Refining a nanobody against the immunity protein Imm1

The nanobody covers a run of strands and the neighbouring loops on Imm1, an immunity protein from an unclassified Bradyrhizobium. This surface mixes hydrophobic side chains with polar and charged ones. All structures and binding effects described here, however plausible, are computed rather than measured.

Target: MADLSISVHDAEPAARISTPTELERVIRLASEEARARKMLNIIILEAANGNHLSFVVGGDDTVLSFTYGHRNPPYYASRGAQASTHPIMTCYVGLVHHTEFAREYVISFERGLTAVQEFAESGALPQSMEWMET

Starting nanobody: QVQLQESGGGLVQPGGSLRLSCAASGSISSILFMGWYRQAPGKQREQVATISKSGSTNYADSVKGRFTISRDNAKNTVYLQMNSLKPEDTAVYYCNAMTYESFPPPTESWGQGTQVTVSS

Here is the predicted structure of the unmutated complex.
């Protein structure tokens, strides 16, 4: 696994992660912290090639977004199930700043974690799930 | 939201140097990239340089080797060191942040711009 940068909070510098075990530990701790606050938090991962993956933690559901290191389109979001009675998923960036996601992007946390682990290995758009170009 | 405040523009002779600064405030944890864009009279705005939170950089071909983007994470500030300035670098320079506040696509925030003029 190549080195990976993970950003969890405004107040803390990004952590550098080099093993799958360390990655899962950091993600689960971040999810536990968000859950303890009864919030969903967006964390941002950056691969060595500059590609970014964002991941919502703190709940049983998540949303992922992928951006290439060149910063330009195309942009991708996780493809969720379309049958939902709640069109908006509310999250907090850095556990402080409100944001909202359409439920069409929402997938299970465990499917999202699998995709994050694939991203950590490849640095590329995960193939273990479906994406919507946005 | 992310707010951006630029400074450091001015008038300089060809071959001279300037350093632009851009301070970010607000939802700074959501920032994927910060960077500089420029717009000359009668031309489209173009990307000059970008930097990620981890320090990965990208430059337009026209400024490679002359301009350097850097970031002070403690101050949430990015800098553009512009050396060997040419008349064709004359433009309004805008700070930009690409953020993950709205979904999708990522949202962009812009500064008000600072004028750089390279003239004899």
């Amino acid at each position: 696994m190549a080195d990976l940068s993970i950003s969890v909070h405004d107040a803390e510098p990004a952590a550098r992660i080099s093993t799958p075990t360390e990655l899962e530990r950091v993600i689960r701790l971040a999810s536990e912290e968000a859950r303890a606050r009864k919030m969903l938090n967006i964390i941002i991962l950056e691969a060595a090639n500059g590609n970014h993956l964002s991941f919502v933690v703190g709940g049983d559901d998540t949303v992922l977004s992928f951006t290439y290191g060149h910063r330009n389109p195309p942009y991708y979001a996780s493809r969720g199930a379309q049958a939902s009675t709640h069109p908006i998923m509310t999250c907090y960036v850095g556990l402080v700043h409100h944001t909202e996601f359409a439920r069409e992007y929402v997938i299970s946390f465990e499917r999202g974690l699998t995709a994050v682990q694939e991203f950590a290995e490849s640095g590329a758009l995960p193939q273990s799930m479906e994406w919507m170009e946005t | 939201q992310v707010q951006l405040q630029e400074s450091g523009g001015g008038l300089v002779q060809p071959g001279g140097s300037l350093r632009l600064s851009c301070a970010a405030s607000g939802s700074i944890s959501s920032i994927l990239f910060m960077g500089w864009y420029r717009q000359a009279p009668g031309k489209q705005r173009e990307q000059v340089a970008t930097i990620s939170k981890s320090g990965s950089t990208n430059y337009a071909d026209s400024v490679k080797g002359r301009f350097t983007i850097s970031r002070d994470n403690a101050k949430n500030t990015v800098y553009l060191q512009m050396n060997s300035l040419k008349p064709e670098d004359t433009a309004v320079y805008y700070c930009n942040a690409m953020t993950y506040e709205s979904f999708p696509p990522p949202t962009e925030s812009w500064g008000q711009g600072t004028q750089v003029t390279v003239s004899s």

Residues are numbered sequentially along each chain, without an antibody numbering scheme. Every change is in the nanobody, and each variant is compared with the working design, the best so far.

The first change is M98L in CDR3, where methionine lies against target R71 and Y75. The variant ranks higher and becomes the working design. Leucine keeps both partners, and binder E108 now also rests against R71. A less flexible hydrophobic side chain may fill this space more economically.

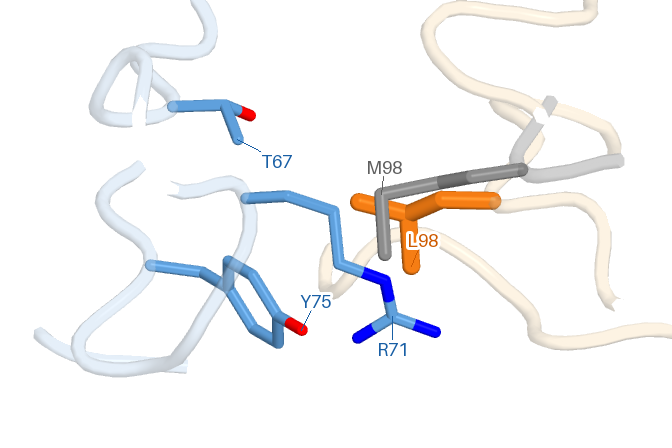
M98L beside target R71 and Y75, with the old side chain gray, the new one orange and target residues blue. Each close-up shows one of several predicted models, with close polar atoms joined by dashes; the text follows the consensus of the predictions, so the two can differ.

S52K and S56T replace two CDR2 serines that hydrogen bond to target E46. The predicted loss is large, and no reliable binding position emerges. Lysine could complement glutamate's charge, but may be too long here; its effect cannot be separated from threonine's.

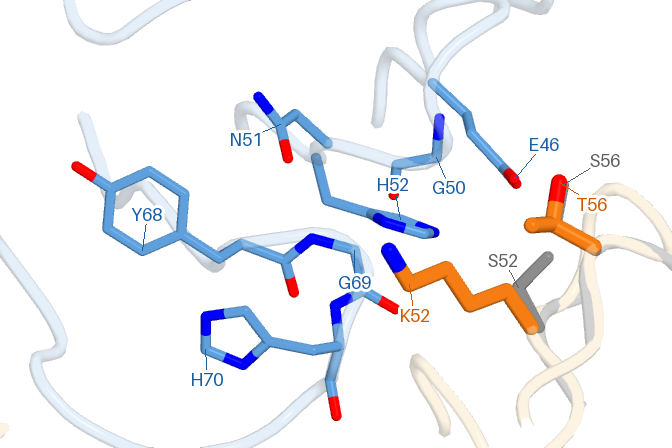
S52K and S56T, overlaid on the earlier design's pose, near target E46, G50 and H52.

S52A removes the same serine's hydroxyl, while P104S replaces a CDR3 proline touching target A77, F101, Y105 and T134. This variant ranks lower. Alanine only grazes E46 and H52 of the target, and serine scarcely reaches Y105. Either the lost hydrogen bond or the lost packing could be responsible.

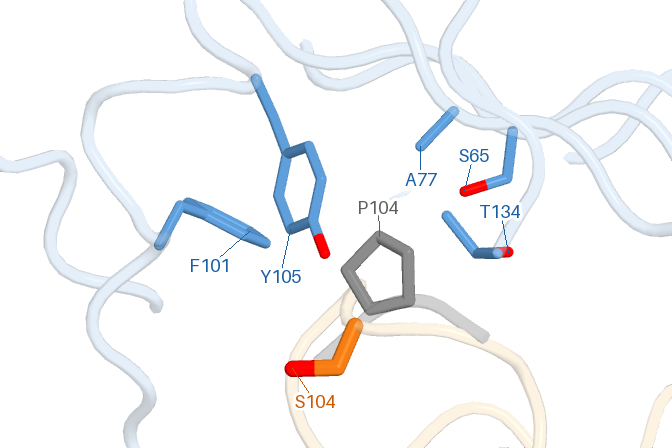
P104S near target A77, F101, Y105 and T134.

K53R exchanges a CDR2 lysine that just brushes target S7 and E46. Predicted binding is essentially unchanged, so lysine stays. Arginine reaches target I44 and binder S27 hydrogen bonds to target H97, but added contacts need not bring a gain.

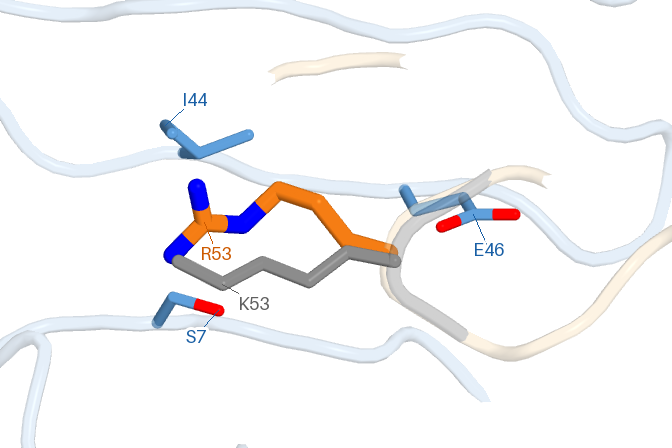
K53R with target S7, I44 and E46.

Next come F33L and E108S. In CDR1, F33 sits against target H52, G69 and R71; in CDR3, E108 forms a salt bridge with R71. The variant ranks much lower, and its placement is uncertain. Removing both a ring and a counter-charge probably leaves the arginine poorly supported.

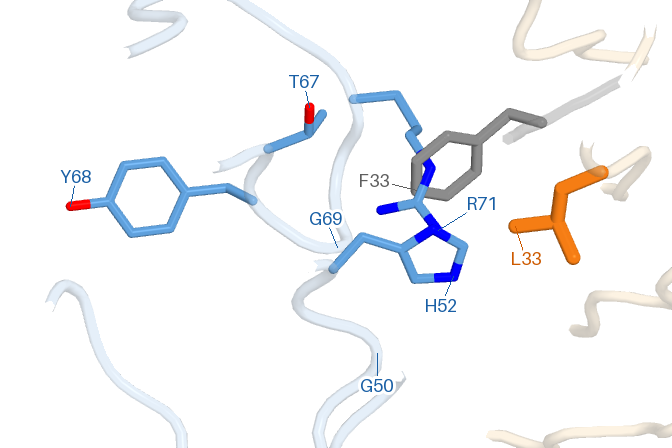
F33L near target H52, G69 and R71.

F33Y alone adds a hydroxyl to that same ring. The nanobody is predicted to bind far more weakly. Tyrosine hydrogen bonds to target H52 and the G50 backbone, but loses G69, and binder E108 no longer packs against target R71. The site may be too snug to take a hydroxyl without disturbing the fit.

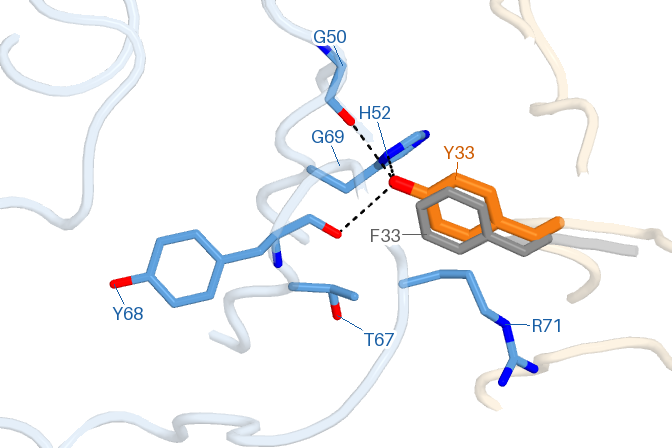
F33Y among target G50, H52, G69 and R71.

F33Q removes the ring from target H52, G69 and R71, and S52Y replaces a serine bonded to target E46. A large predicted loss follows. Glutamine makes only glancing contact, while tyrosine spreads over target E46, G50, H52 and G69. Binder Y37 and S56 lose their hydrogen bonds to R71 and E46, suggesting that the new bulk does not compensate for a disrupted network.

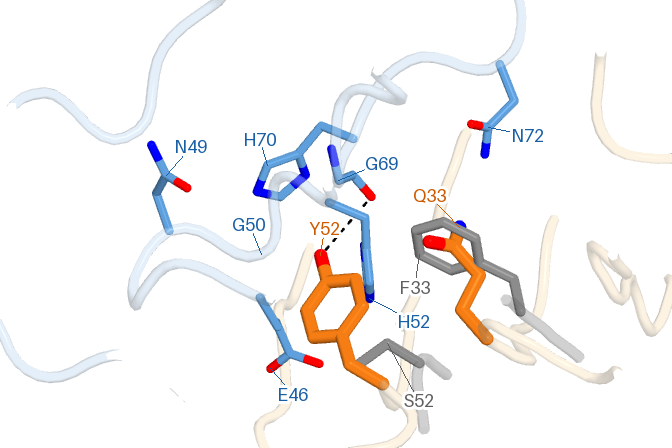
F33Q and S52Y near target E46, G50, H52 and G69.

F33H puts a smaller, polar ring at position 33, alongside F103V in CDR3, where phenylalanine touches target F101. This pair also ranks far lower. Histidine keeps target H52 and R71 but not G69, and valine hardly reaches F101. Both changes give up hydrophobic surface, and either could matter.

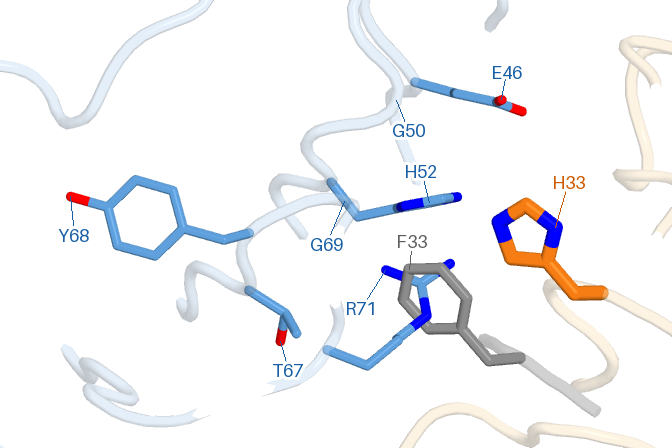
F33H near target H52, G69 and R71.

F33Y returns with P104V, which replaces the proline beside target A77, F101, Y105 and T134. Binding is predicted to be much weaker, with no dependable model of the complex. Since F33Y alone is costly, this says little about valine.

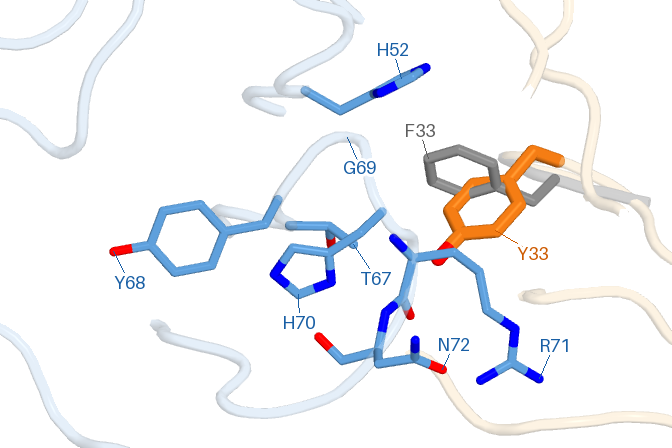
F33Y, overlaid on the earlier design's pose, near target H52, G69 and R71.

S54G changes a CDR2 serine that bonds to target E46 through both side chain and backbone, and P105K replaces a CDR3 proline touching target T134. The result is a predicted gain, and both changes are carried forward. Glycine barely meets E46, and lysine keeps T134. Elsewhere, binder Y100 hydrogen bonds to target S54, and binder F103 reaches target I42 and V56. The loops may settle better, though neither change can be credited alone.

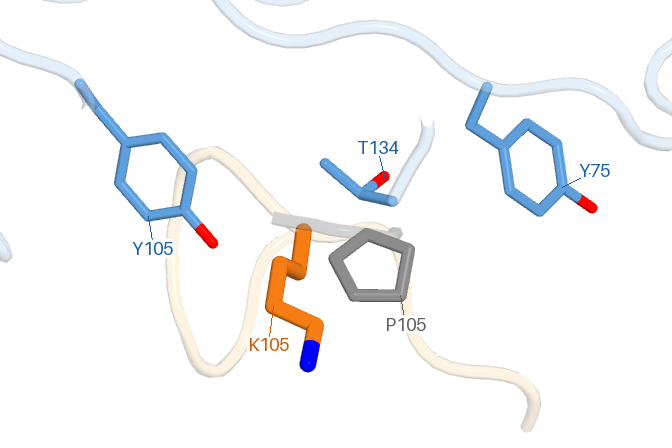
P105K with target Y75, Y105 and T134.

L98Y and E108W put large rings in place of the leucine against target R71 and Y75 and the glutamate paired with R71. The variant ranks much lower. The nanobody shifts, both rings make only faint contact, and binder Y37 loses its bond to R71. Crowding and the missing negative charge are likely causes.

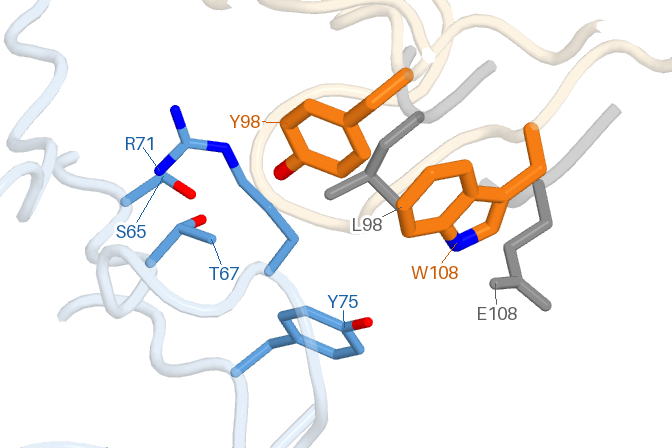
L98Y and E108W near target S65, T67, R71 and Y75.

L32S replaces a CDR1 leucine resting on target I44, while P106Q replaces a CDR3 proline against target Y75. Together they are predicted to bind more weakly. Glutamine keeps Y75 and hydrogen bonds to target T67, but serine loses I44. The missing hydrophobic contact may outweigh the new bond.

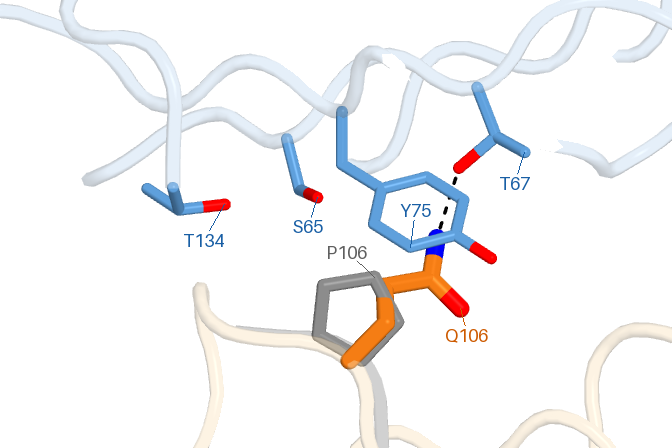
P106Q near target S65, T67 and Y75.

P106Q is now paired with T99H, at a CDR3 position with no consistent target contact. This variant is predicted to bind more tightly and becomes the working design. Histidine also stays clear of the target, while glutamine keeps target Y75 and hydrogen bonds to S65, T67 and the F66 backbone. Its amide seems suited to this polar strand, although histidine may help indirectly. The comparison also points to L32S as the likely liability in the previous variant.

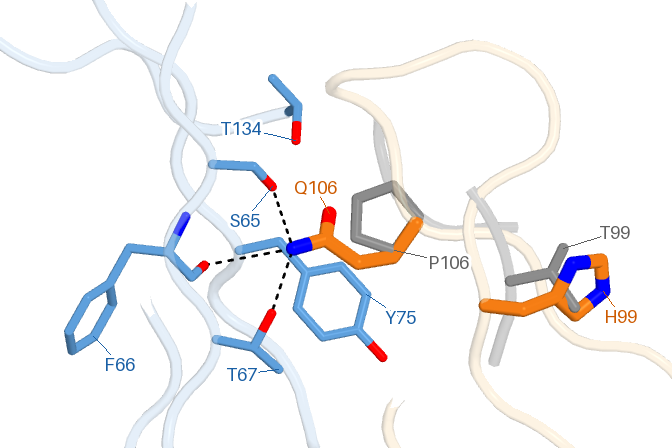
P106Q and T99H with target S65, F66, T67 and Y75.

S52T adds a methyl group to the serine bonded to target E46. With it, P104F replaces a proline that now nestles against target V63, S65, A77 and Y105. The pair ranks lower. Threonine keeps the E46 bond, but the new ring occupies target I42 and S54, which binder F103 loses along with V56. The adjacent phenylalanines probably compete for one patch.

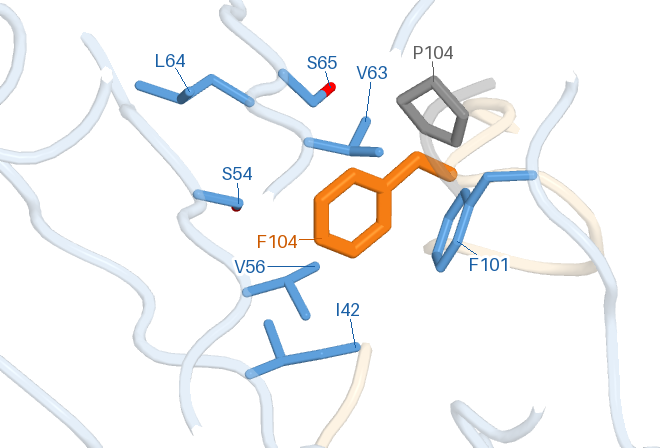
P104F among target I42, S54, V63 and F101.

L98T shortens the side chain lying against target R71 and Y75 and makes it polar. The predicted loss is large. Threonine hydrogen bonds to R71 but gives up the packing against both residues, and binder Q106 loses its bond to the target F66 backbone. Hydrophobic filling appears more valuable here than a hydrogen bond.

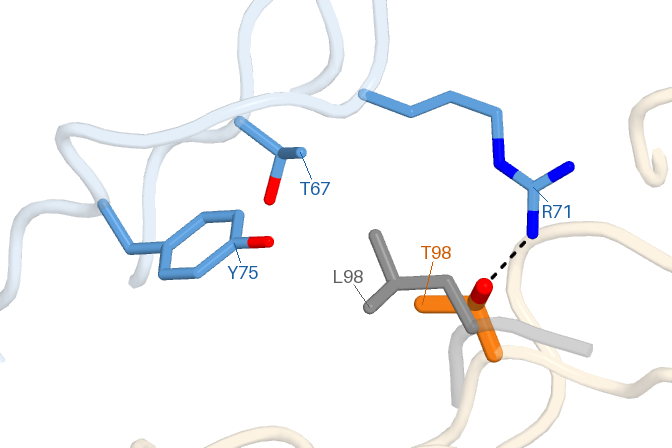
L98T beside target T67, R71 and Y75.

F103S and P104H alter the CDR3 tip, where phenylalanine covers target I42, S54, V56, V63, S65 and F101, and proline meets V63, S65, A77 and Y105. The variant ranks far lower. Serine makes a backbone bond to target E100, and histidine bonds to S65 and touches F101. These polar contacts seem a poor trade for the buried hydrophobic surface.

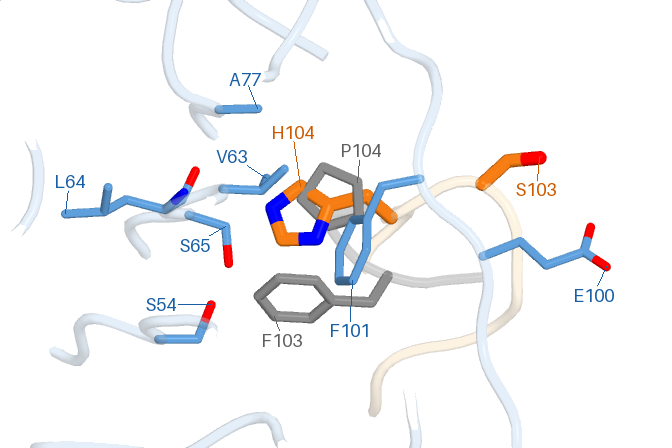
F103S and P104H near target V63, S65, E100 and F101.

F33Q again removes the ring against target H52, G69 and R71, this time with S56Y, at a serine now only skimming target E46 and G50. Binding is predicted to be weaker. Glutamine bonds to the G69 backbone and touches R71, and tyrosine lies against target N49 and G50. However, binder Y37 loses its bond to R71 and binder E108 its packing there, which may explain the decline.

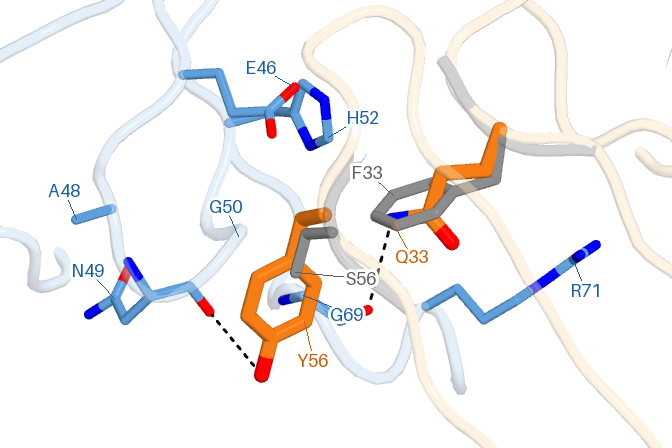
F33Q and S56Y near target N49, G50, G69 and R71.

F103S is tested alone, taking the ring off the patch around target I42, V56, V63 and F101. It brings a large predicted loss. Serine makes only slight contact, and binder Y100 and Q106 both lose hydrogen bonds to target S65. The ring probably anchors the loop as well as covering the patch.

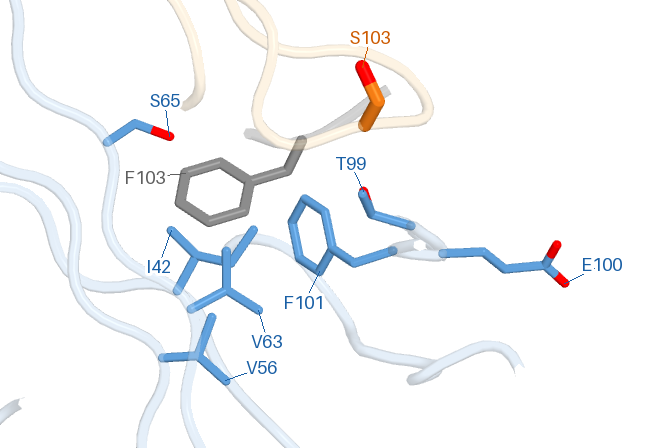
F103S near target I42, V56, V63 and F101.

The best design overall carries S54G, M98L, T99H, P105K and P106Q. It ranks far higher than the starting nanobody, and its interface is modelled with confidence.

Final nanobody: QVQLQESGGGLVQPGGSLRLSCAASGSISSILFMGWYRQAPGKQREQVATISKGGSTNYADSVKGRFTISRDNAKNTVYLQMNSLKPEDTAVYYCNALHYESFPKQTESWGQGTQVTVSS

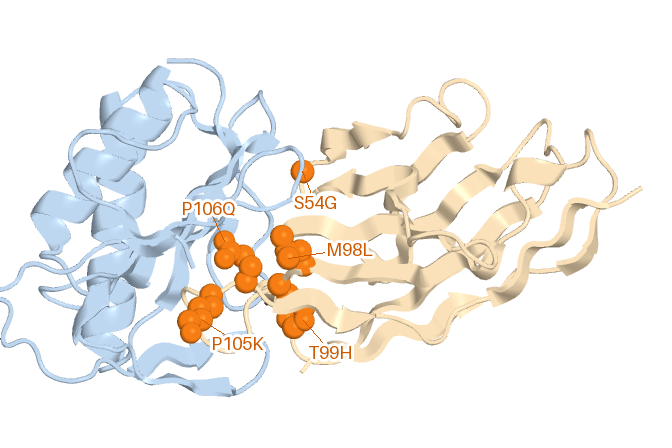
The final complex, with the target pale blue, the binder pale orange and side chains that differ from the start as orange spheres.

The predictions favor a binder that holds two regions of Imm1. Around target R71, they favor phenylalanine at binder position 33 and leucine at 98, with E108 supplying a negative charge and Y37 and N96 supplying hydrogen bonds. On the hydrophobic patch around target I42, V56, V63 and F101, they favor phenylalanine at binder 103, with a compact proline at 104. Between these regions, binder Y100 and Q106 offer hydrogen bonds to the strand bearing target S65 and T67. Leucine at binder 32 against target I44 and a small serine at 52 facing target E46 also seem worth keeping, although they are only changed in pairs.

The clearest things to avoid are an extra hydroxyl on the ring at binder 33 and small polar side chains at 98 or 103. Paired changes also argue against bulk at 52 or 104 and against removing the charge at 108. On this target, a new hydrogen bond is not predicted to repay the loss of well-fitted hydrophobic packing.